The target is a bacterial addiction module antidote protein of the HigA family.

Target sequence: MDTTVAEPTTVSEMLSEEFLKPLNITQAELALVMGVSRKVIGQIVNNSRRLSVAEASQLAVLFQTDEDFWINLQASHDRWESRNIIATHHFKPIQALLGAAG

Starting binder, a nanobody numbered sequentially along its chain: QVQLQESGGGLVQPGGSLRLSCSASGSISGINAIGWYRQALGKQRELVANIVLADLKIYIDSVKGRFTISRDNAKNMVYLQMNSLKPEDTAVYFCNAKKLRSRRSGSIEDYWGQGTQVTVSS

Backbone model:
């Protein structure tokens, strides 16, 4: 039985909806504090840029989360994507590819 | 778990000044924002000024240049210096802290003081 669950929260959703909005922080203000361009913050919030390890670590310090909170959030979404890719593609284990030839 | 106590409200003439104080106690580690909201009679509570991300000060446009937020970390106090007060500043002023429920959580929770009345009467 396929038990695929709903898409987990993205870094974009978590950052914008659960941190920036409740804290009344604009993307421009976050960019200033992080020492990055507004474009970088915009791309993160628009889900068009992955967090680097440095950026994830910086967010954890800034928002006082566990040091690996943002890394794990991104990885959790990656695992969900991986499960969907595997479920919808016909990738074969290497042994199954080699068995007919030899 | 965070306790907030305001003081410093009162009656003042237009153009006057007041300084609000907020004492924070309890489980104060992990506070992401601390500052001031206000609620005028018959209106919704609105942000006035916040300190976020340790040191970033945020003000609404209507108070910029007139109000100054500051913090004394040694005493766990936050202050709002209100200058050039106008009748439209009349409201109950609330101290607010926003804190992660846990370091593993993306859930920000609000803690509120009881409020202190500021009345600017012409």

Every structure and outcome here is a computed prediction, and no binding has been measured.

The binder's I58, in CDR2, grazes target L23, N24 and E29, while G106, in CDR3, grazes target M14, E18, F19 and F69. What is your best estimate: do I58N and G106W strengthen, weaken or preserve binding?

Prediction: They weaken it greatly. The mutant has no reliable bound pose, so its contacts cannot be read. Tryptophan may be too bulky to replace glycine here. The starting design remains the reference, the best design so far, on which each new mutant is built.

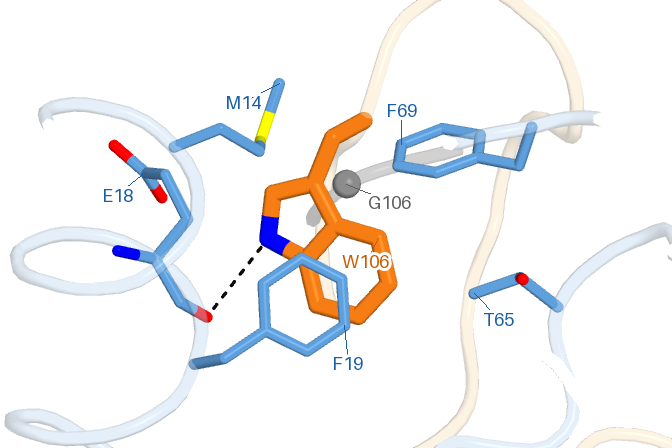
G106W is shown with the old residue in gray, the new one in orange, and target M14, E18, F19, T65 and F69 in blue. The close-ups each come from a single predicted structure, whose polar contacts are dashed; some don't hold up in repeat predictions, and the text doesn't count them.

In CDR3, L100 rests against target F19 and T65, and S105 lightly touches target F19 and F69. Suppose we introduce L100K and S105I: what happens to predicted binding?

Prediction: Binding decreases sharply, and both mutations are dropped. No convincing complex forms. One possible cost is placing lysine's charge against an aromatic surface, where it would lose contact with water.

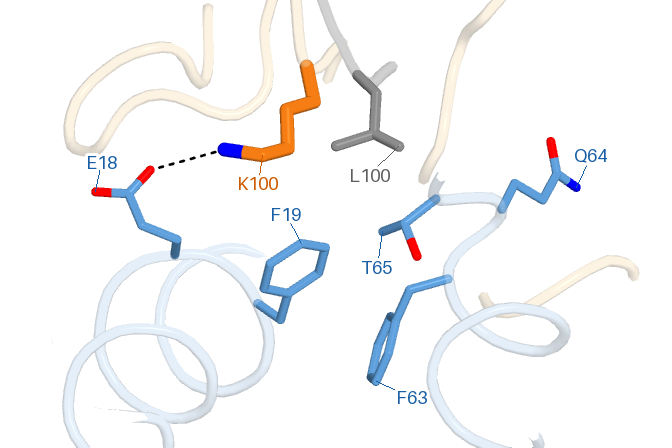
L100K is shown with target E18, F19, F63, Q64 and T65.

G30, in CDR1, just reaches target Q64, and L56, in CDR2, lies against target E29. What happens to modelled affinity when G30A and L56S enter the binder?

Prediction: Affinity falls steeply, so the reference stands. The binder cannot be placed with confidence. Serine may be too short to cover the surface that leucine covers, though the alanine could also contribute.

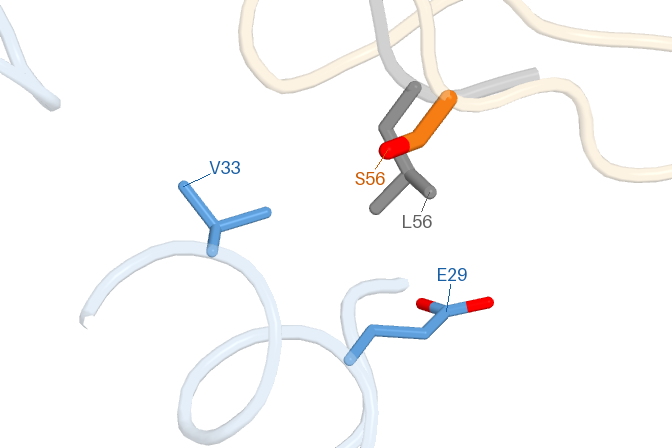
L56S appears beside target E29 and V33.

Binder L100 sits on target F19 and T65, while nearby R104 in CDR3 skims target D66 and F69. What do L100M and R104W do to expected affinity?

Prediction: They reduce it greatly and are discarded. With no dependable pose, the cause is open. Methionine keeps the site hydrophobic, so either that alone is insufficient or the large tryptophan is poorly tolerated.

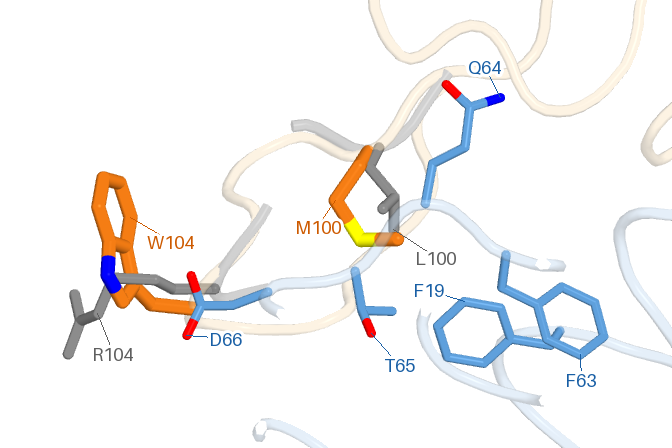
L100M and R104W are drawn with target F19, F63, Q64, T65 and D66.

L100I rearranges the binder side chain lying on target F19 and T65, and S105T adds a methyl group at the fringe of target F19 and F69. Is this mutant a predicted improvement over the reference?

Prediction: No, it is a long step backward, with no trustworthy pose. Both mutations look conservative, but each puts a branch next to the backbone, which could alter the shape of CDR3.

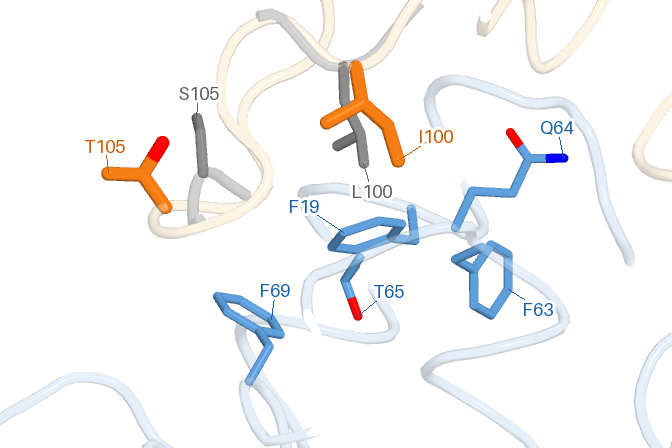
L100I and S105T are drawn with target F19, F63, Q64, T65 and F69.

R103, in CDR3, lies along target T65 and D66, making both a salt bridge and a backbone-to-backbone hydrogen bond with the latter. Binder G30 grazes target Q64. How would you classify the computed effect of G30S and R103H on affinity: enhancing, neutral or detrimental?

Prediction: Strongly detrimental, and neither is kept. The bound arrangement is unresolved. Histidine, shorter and mostly uncharged, may fail to reproduce arginine's contacts, but its effect cannot be separated from the serine's.

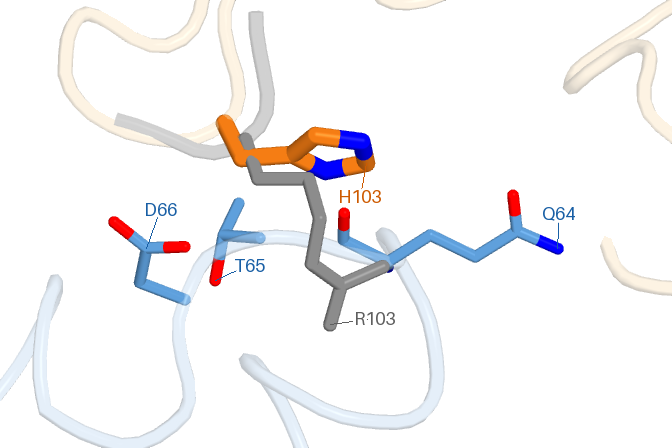
R103H is shown with target Q64, T65 and D66.

I31, in CDR1, hydrogen bonds through its backbone to target Q64, and K98, in CDR3, leans on target P22 and L23. Would you estimate that I31W and K98R strengthen, weaken or preserve binding?

Prediction: They weaken it severely, leaving the reference unchanged. No credible pose emerges. Both side chains grow, so crowding is plausible, and a tryptophan could shift the backbone that supplies the hydrogen bond.

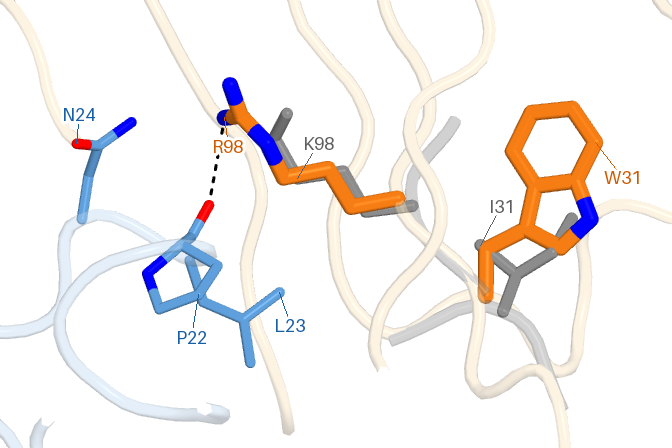
K98R and I31W appear with target P22, L23 and N24.

Now take G30N, at the binder glycine bordering target Q64, and K98L, at the lysine resting on target P22 and L23. What should happen to binding?

Prediction: Binding decreases greatly, and the pair is set aside. Leucine might seem suited to these nonpolar neighbors, but the pose is too uncertain for contacts to explain the result.

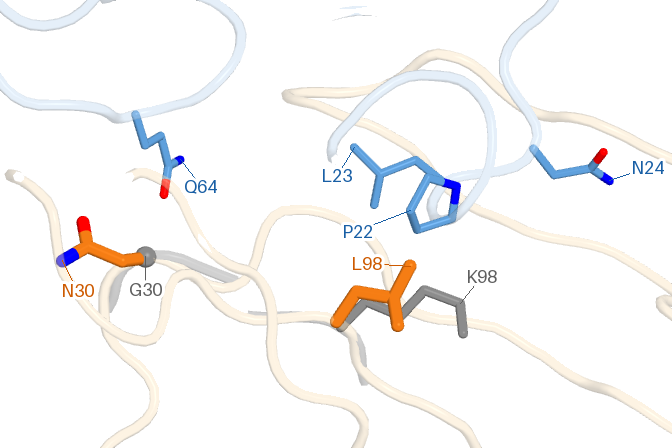
K98L and G30N appear with target P22, L23, N24 and Q64.

N32, in CDR1, contacts target L23 and F63 and hydrogen bonds to the latter's backbone. Binder G106 only skims target M14, E18, F19 and F69. What happens to modelled affinity with N32L and G106P?

Prediction: Affinity rises, and this mutant becomes the reference. L32 gives up the hydrogen bond but nestles against target L23, F63 and Q64, while P106 settles on target F19 and F69. Leucine probably suits this greasy patch, and proline may both cover the aromatic rings and stiffen CDR3. Neither can be credited alone.

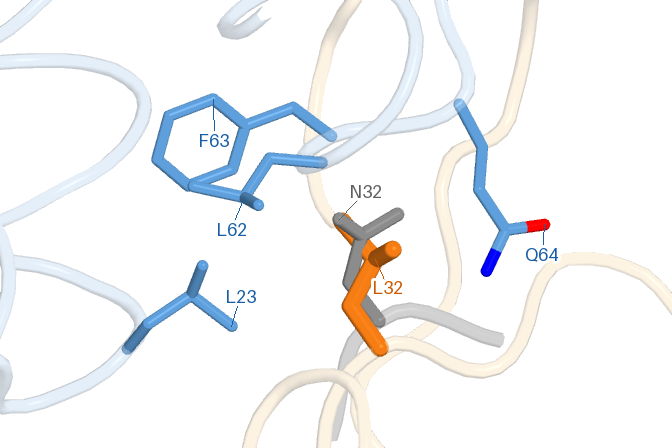
N32L is shown with target L23, L62, F63 and Q64.

Binder L32 now touches target L23, F63 and Q64. Binder R103 keeps its packing on target T65 and D66 and its backbone hydrogen bond, though no longer the salt bridge. What do L32I and R103I do to expected affinity?

Prediction: They reduce it, so the reference stays. I103 preserves the arginine's contacts, but I32 loses target F63, suggesting that side-chain shape matters there. Elsewhere, binder I108 loses target P22, while binder L53 and I58 gain target V33 and I25, respectively.

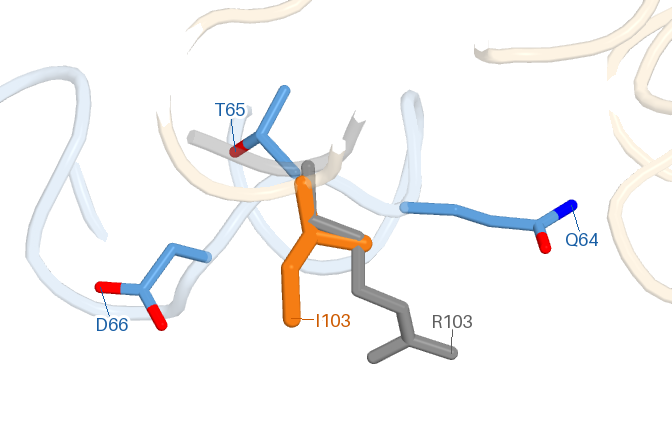
R103I is shown with target Q64, T65 and D66.

Binder G30 has only a glancing contact with target Q64, and binder K98 lies across target P22 and L23. Is the mutant carrying G30L and K98V expected to improve on the reference?

Prediction: No, it is a step backward. L30 now presses against target Q64, but V98 holds only target L23. Binder L32 gains target F19, and binder I108 loses target L23. The shorter valine may loosen CDR3's fit enough to outweigh the gains in CDR1.

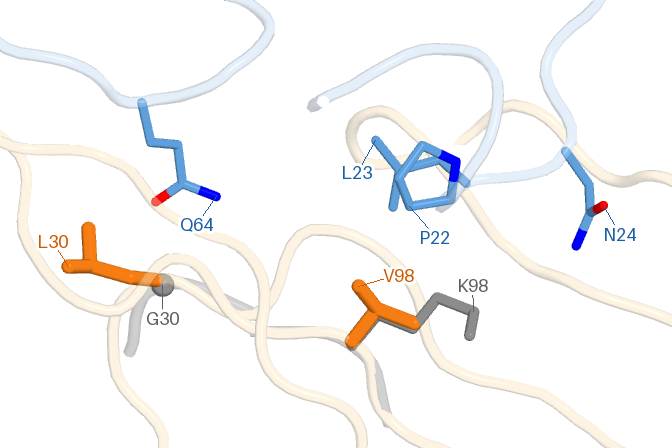
K98V and G30L are drawn with target P22, L23, N24 and Q64.

A33, in CDR1, brushes target L23, and binder L100 now contacts target F19, Q64 and T65. Is the computed effect of A33D and L100V enhancing, neutral or detrimental?

Prediction: Highly detrimental, and both are rejected. D33 lies against target L23, while V100 merely grazes target F63 and Q64. A carboxylate beside leucine and the lost packing on target F19 are both likely costs, despite a new contact between binder L53 and target V33.

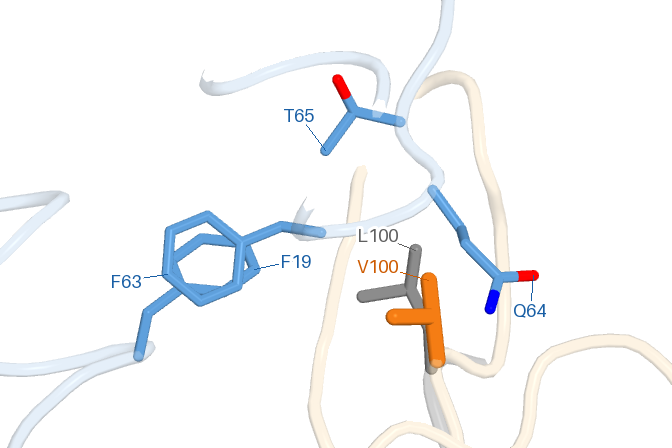
L100V appears with target F19, F63, Q64 and T65.

Binder L32 sits among target L23, F63 and Q64, and binder L56 rests on target E29. By your estimate, do L32K and L56E strengthen, weaken or preserve binding?

Prediction: They weaken it drastically, so both leucines stay. There is no reliable pose to inspect, but chemistry suggests two problems: lysine brings charge into a hydrophobic patch, and glutamate may be repelled by target E29.

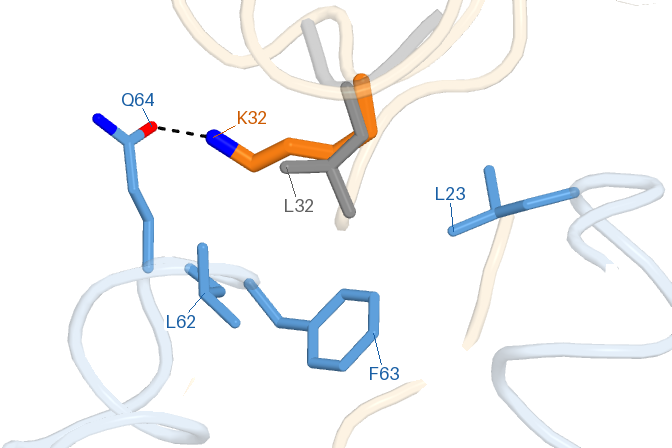
L32K appears with target L23, L62, F63 and Q64.

L53, in CDR2, fits against target I25, L62 and F63, while binder P106 covers target F19 and F69. If we introduce L53G and P106A, what happens to predicted binding?

Prediction: Binding decreases, and the reference holds. G53 makes no lasting contact. A106 touches target M14, E18 and F19 but loses F69. Binder I58 gains target I25, and binder I108 loses target P22. Removing leucine from a hydrophobic cluster is a likely cost, and both loops may become floppier.

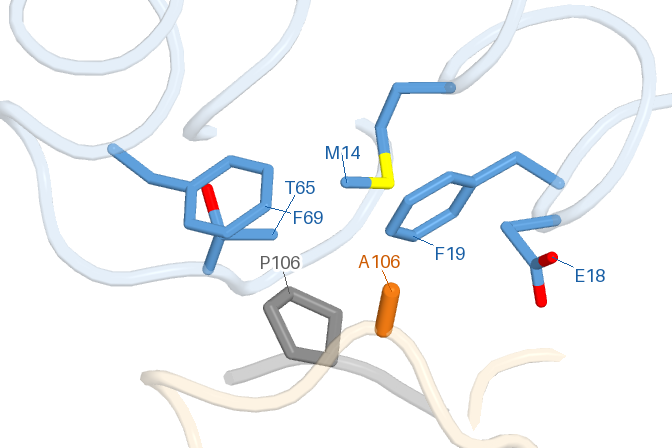
P106A is shown with target M14, E18, F19, T65 and F69.

In CDR3, L100 meets target F19, Q64 and T65, and R104 just reaches target D66 and F69. What do L100F and R104F do to modelled affinity?

Prediction: They reduce it sharply and are not carried forward. No well-defined complex results. A rigid ring may not fit the leucine's space, although an aromatic residue at binder position 104 again accompanies a large loss.

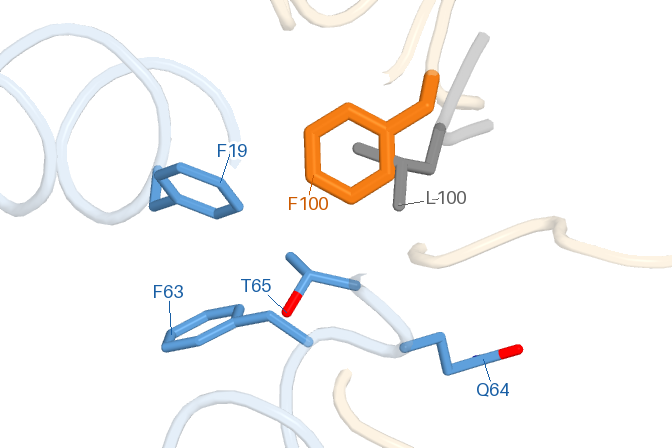
L100F is drawn with target F19, F63, Q64 and T65.

Binder L32 contacts target L23, F63 and Q64, and I108, in CDR3, lies on target F19, P22 and L23. Do L32P and I108Y make a predicted improvement over the reference?

Prediction: No, they are a major step backward, and the binder's placement is uncertain. Proline may distort CDR1 beside the backbone hydrogen bond from binder I31, and tyrosine may overfill the isoleucine's site.

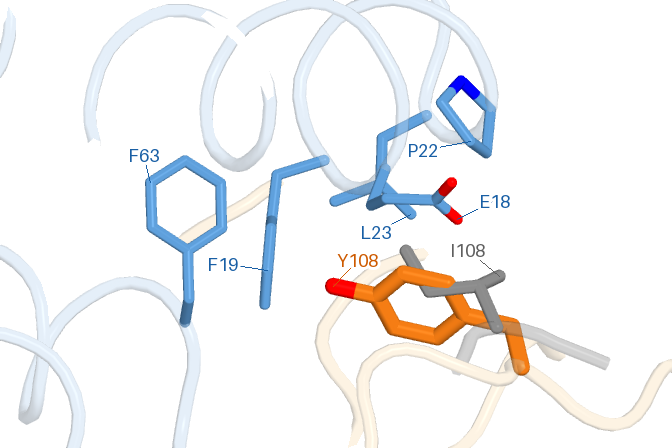
I108Y is drawn with target E18, F19, P22, L23 and F63.

Binder G30 skims target Q64, while A54, in CDR2, has no consistent contact with the target. How would you classify the expected effect of G30L and A54L: enhancing, neutral or detrimental?

Prediction: Enhancing, and this mutant becomes the reference. L30 rests on target Q64, and L54 brushes target L62. Binder L32 gains target F19 and binder L53 gains target V33, although binder K98 loses target P22. The benefit may come partly from better seating of neighboring leucines. G30L also appears in the weaker mutant with K98V, so the accompanying mutation evidently matters.

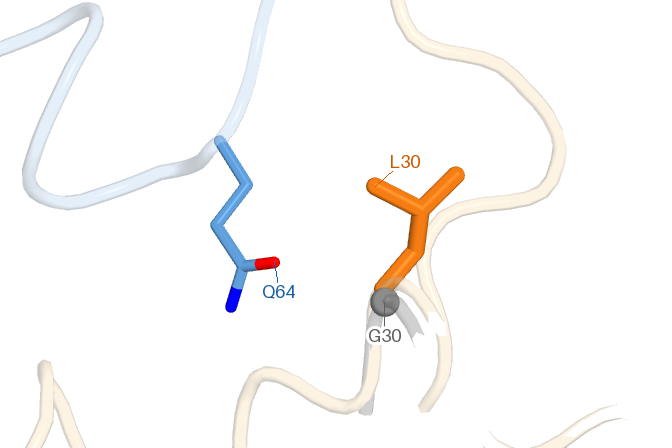
G30L is shown beside target Q64.

The best design overall carries G30L, N32L, A54L and G106P. It is predicted to be far better than the start, with moderate confidence in its modelled interface.

Final sequence: QVQLQESGGGLVQPGGSLRLSCSASGSISLILAIGWYRQALGKQRELVANIVLLDLKIYIDSVKGRFTISRDNAKNMVYLQMNSLKPEDTAVYFCNAKKLRSRRSPSIEDYWGQGTQVTVSS

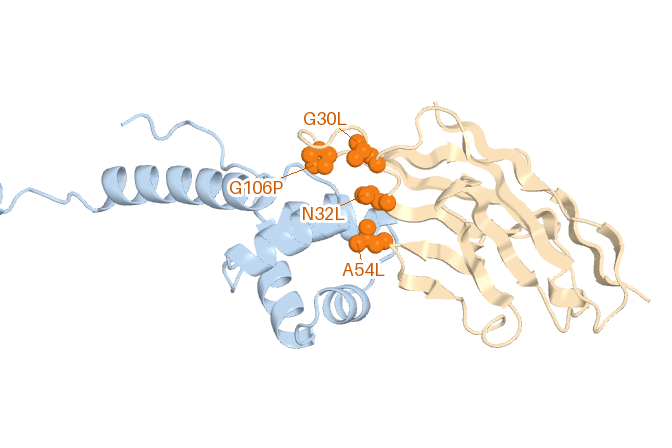
The final complex shows the target in pale blue and the binder in pale orange, with side chains that differ from the start as orange spheres.

What, then, does this target want? The predictions favor nonpolar side chains of the right shape over target F19, L23, I25, V33, L62, F63 and F69. On the binder, that means leucine at 32, 53, 56 and 100, proline at 106 and isoleucine at 108, with leucines at 30 and 54 favored as a pair at the rim. Around this packing, hydrogen bonds link binder I31 to target Q64, framework Y37 to target N24, and binder R103 to the backbone of target Q64 and D66. Binder K98, against target L23, is best left as lysine.

The predictions disfavor charge at binder positions 32, 33, 56 and 100, removal of the side chain at 53, and large aromatic residues at the CDR3 positions tried. Every mutant replacing L100 fares far worse, even with a similar side chain. Because all the mutations come in pairs, these preferences for individual positions remain inferences.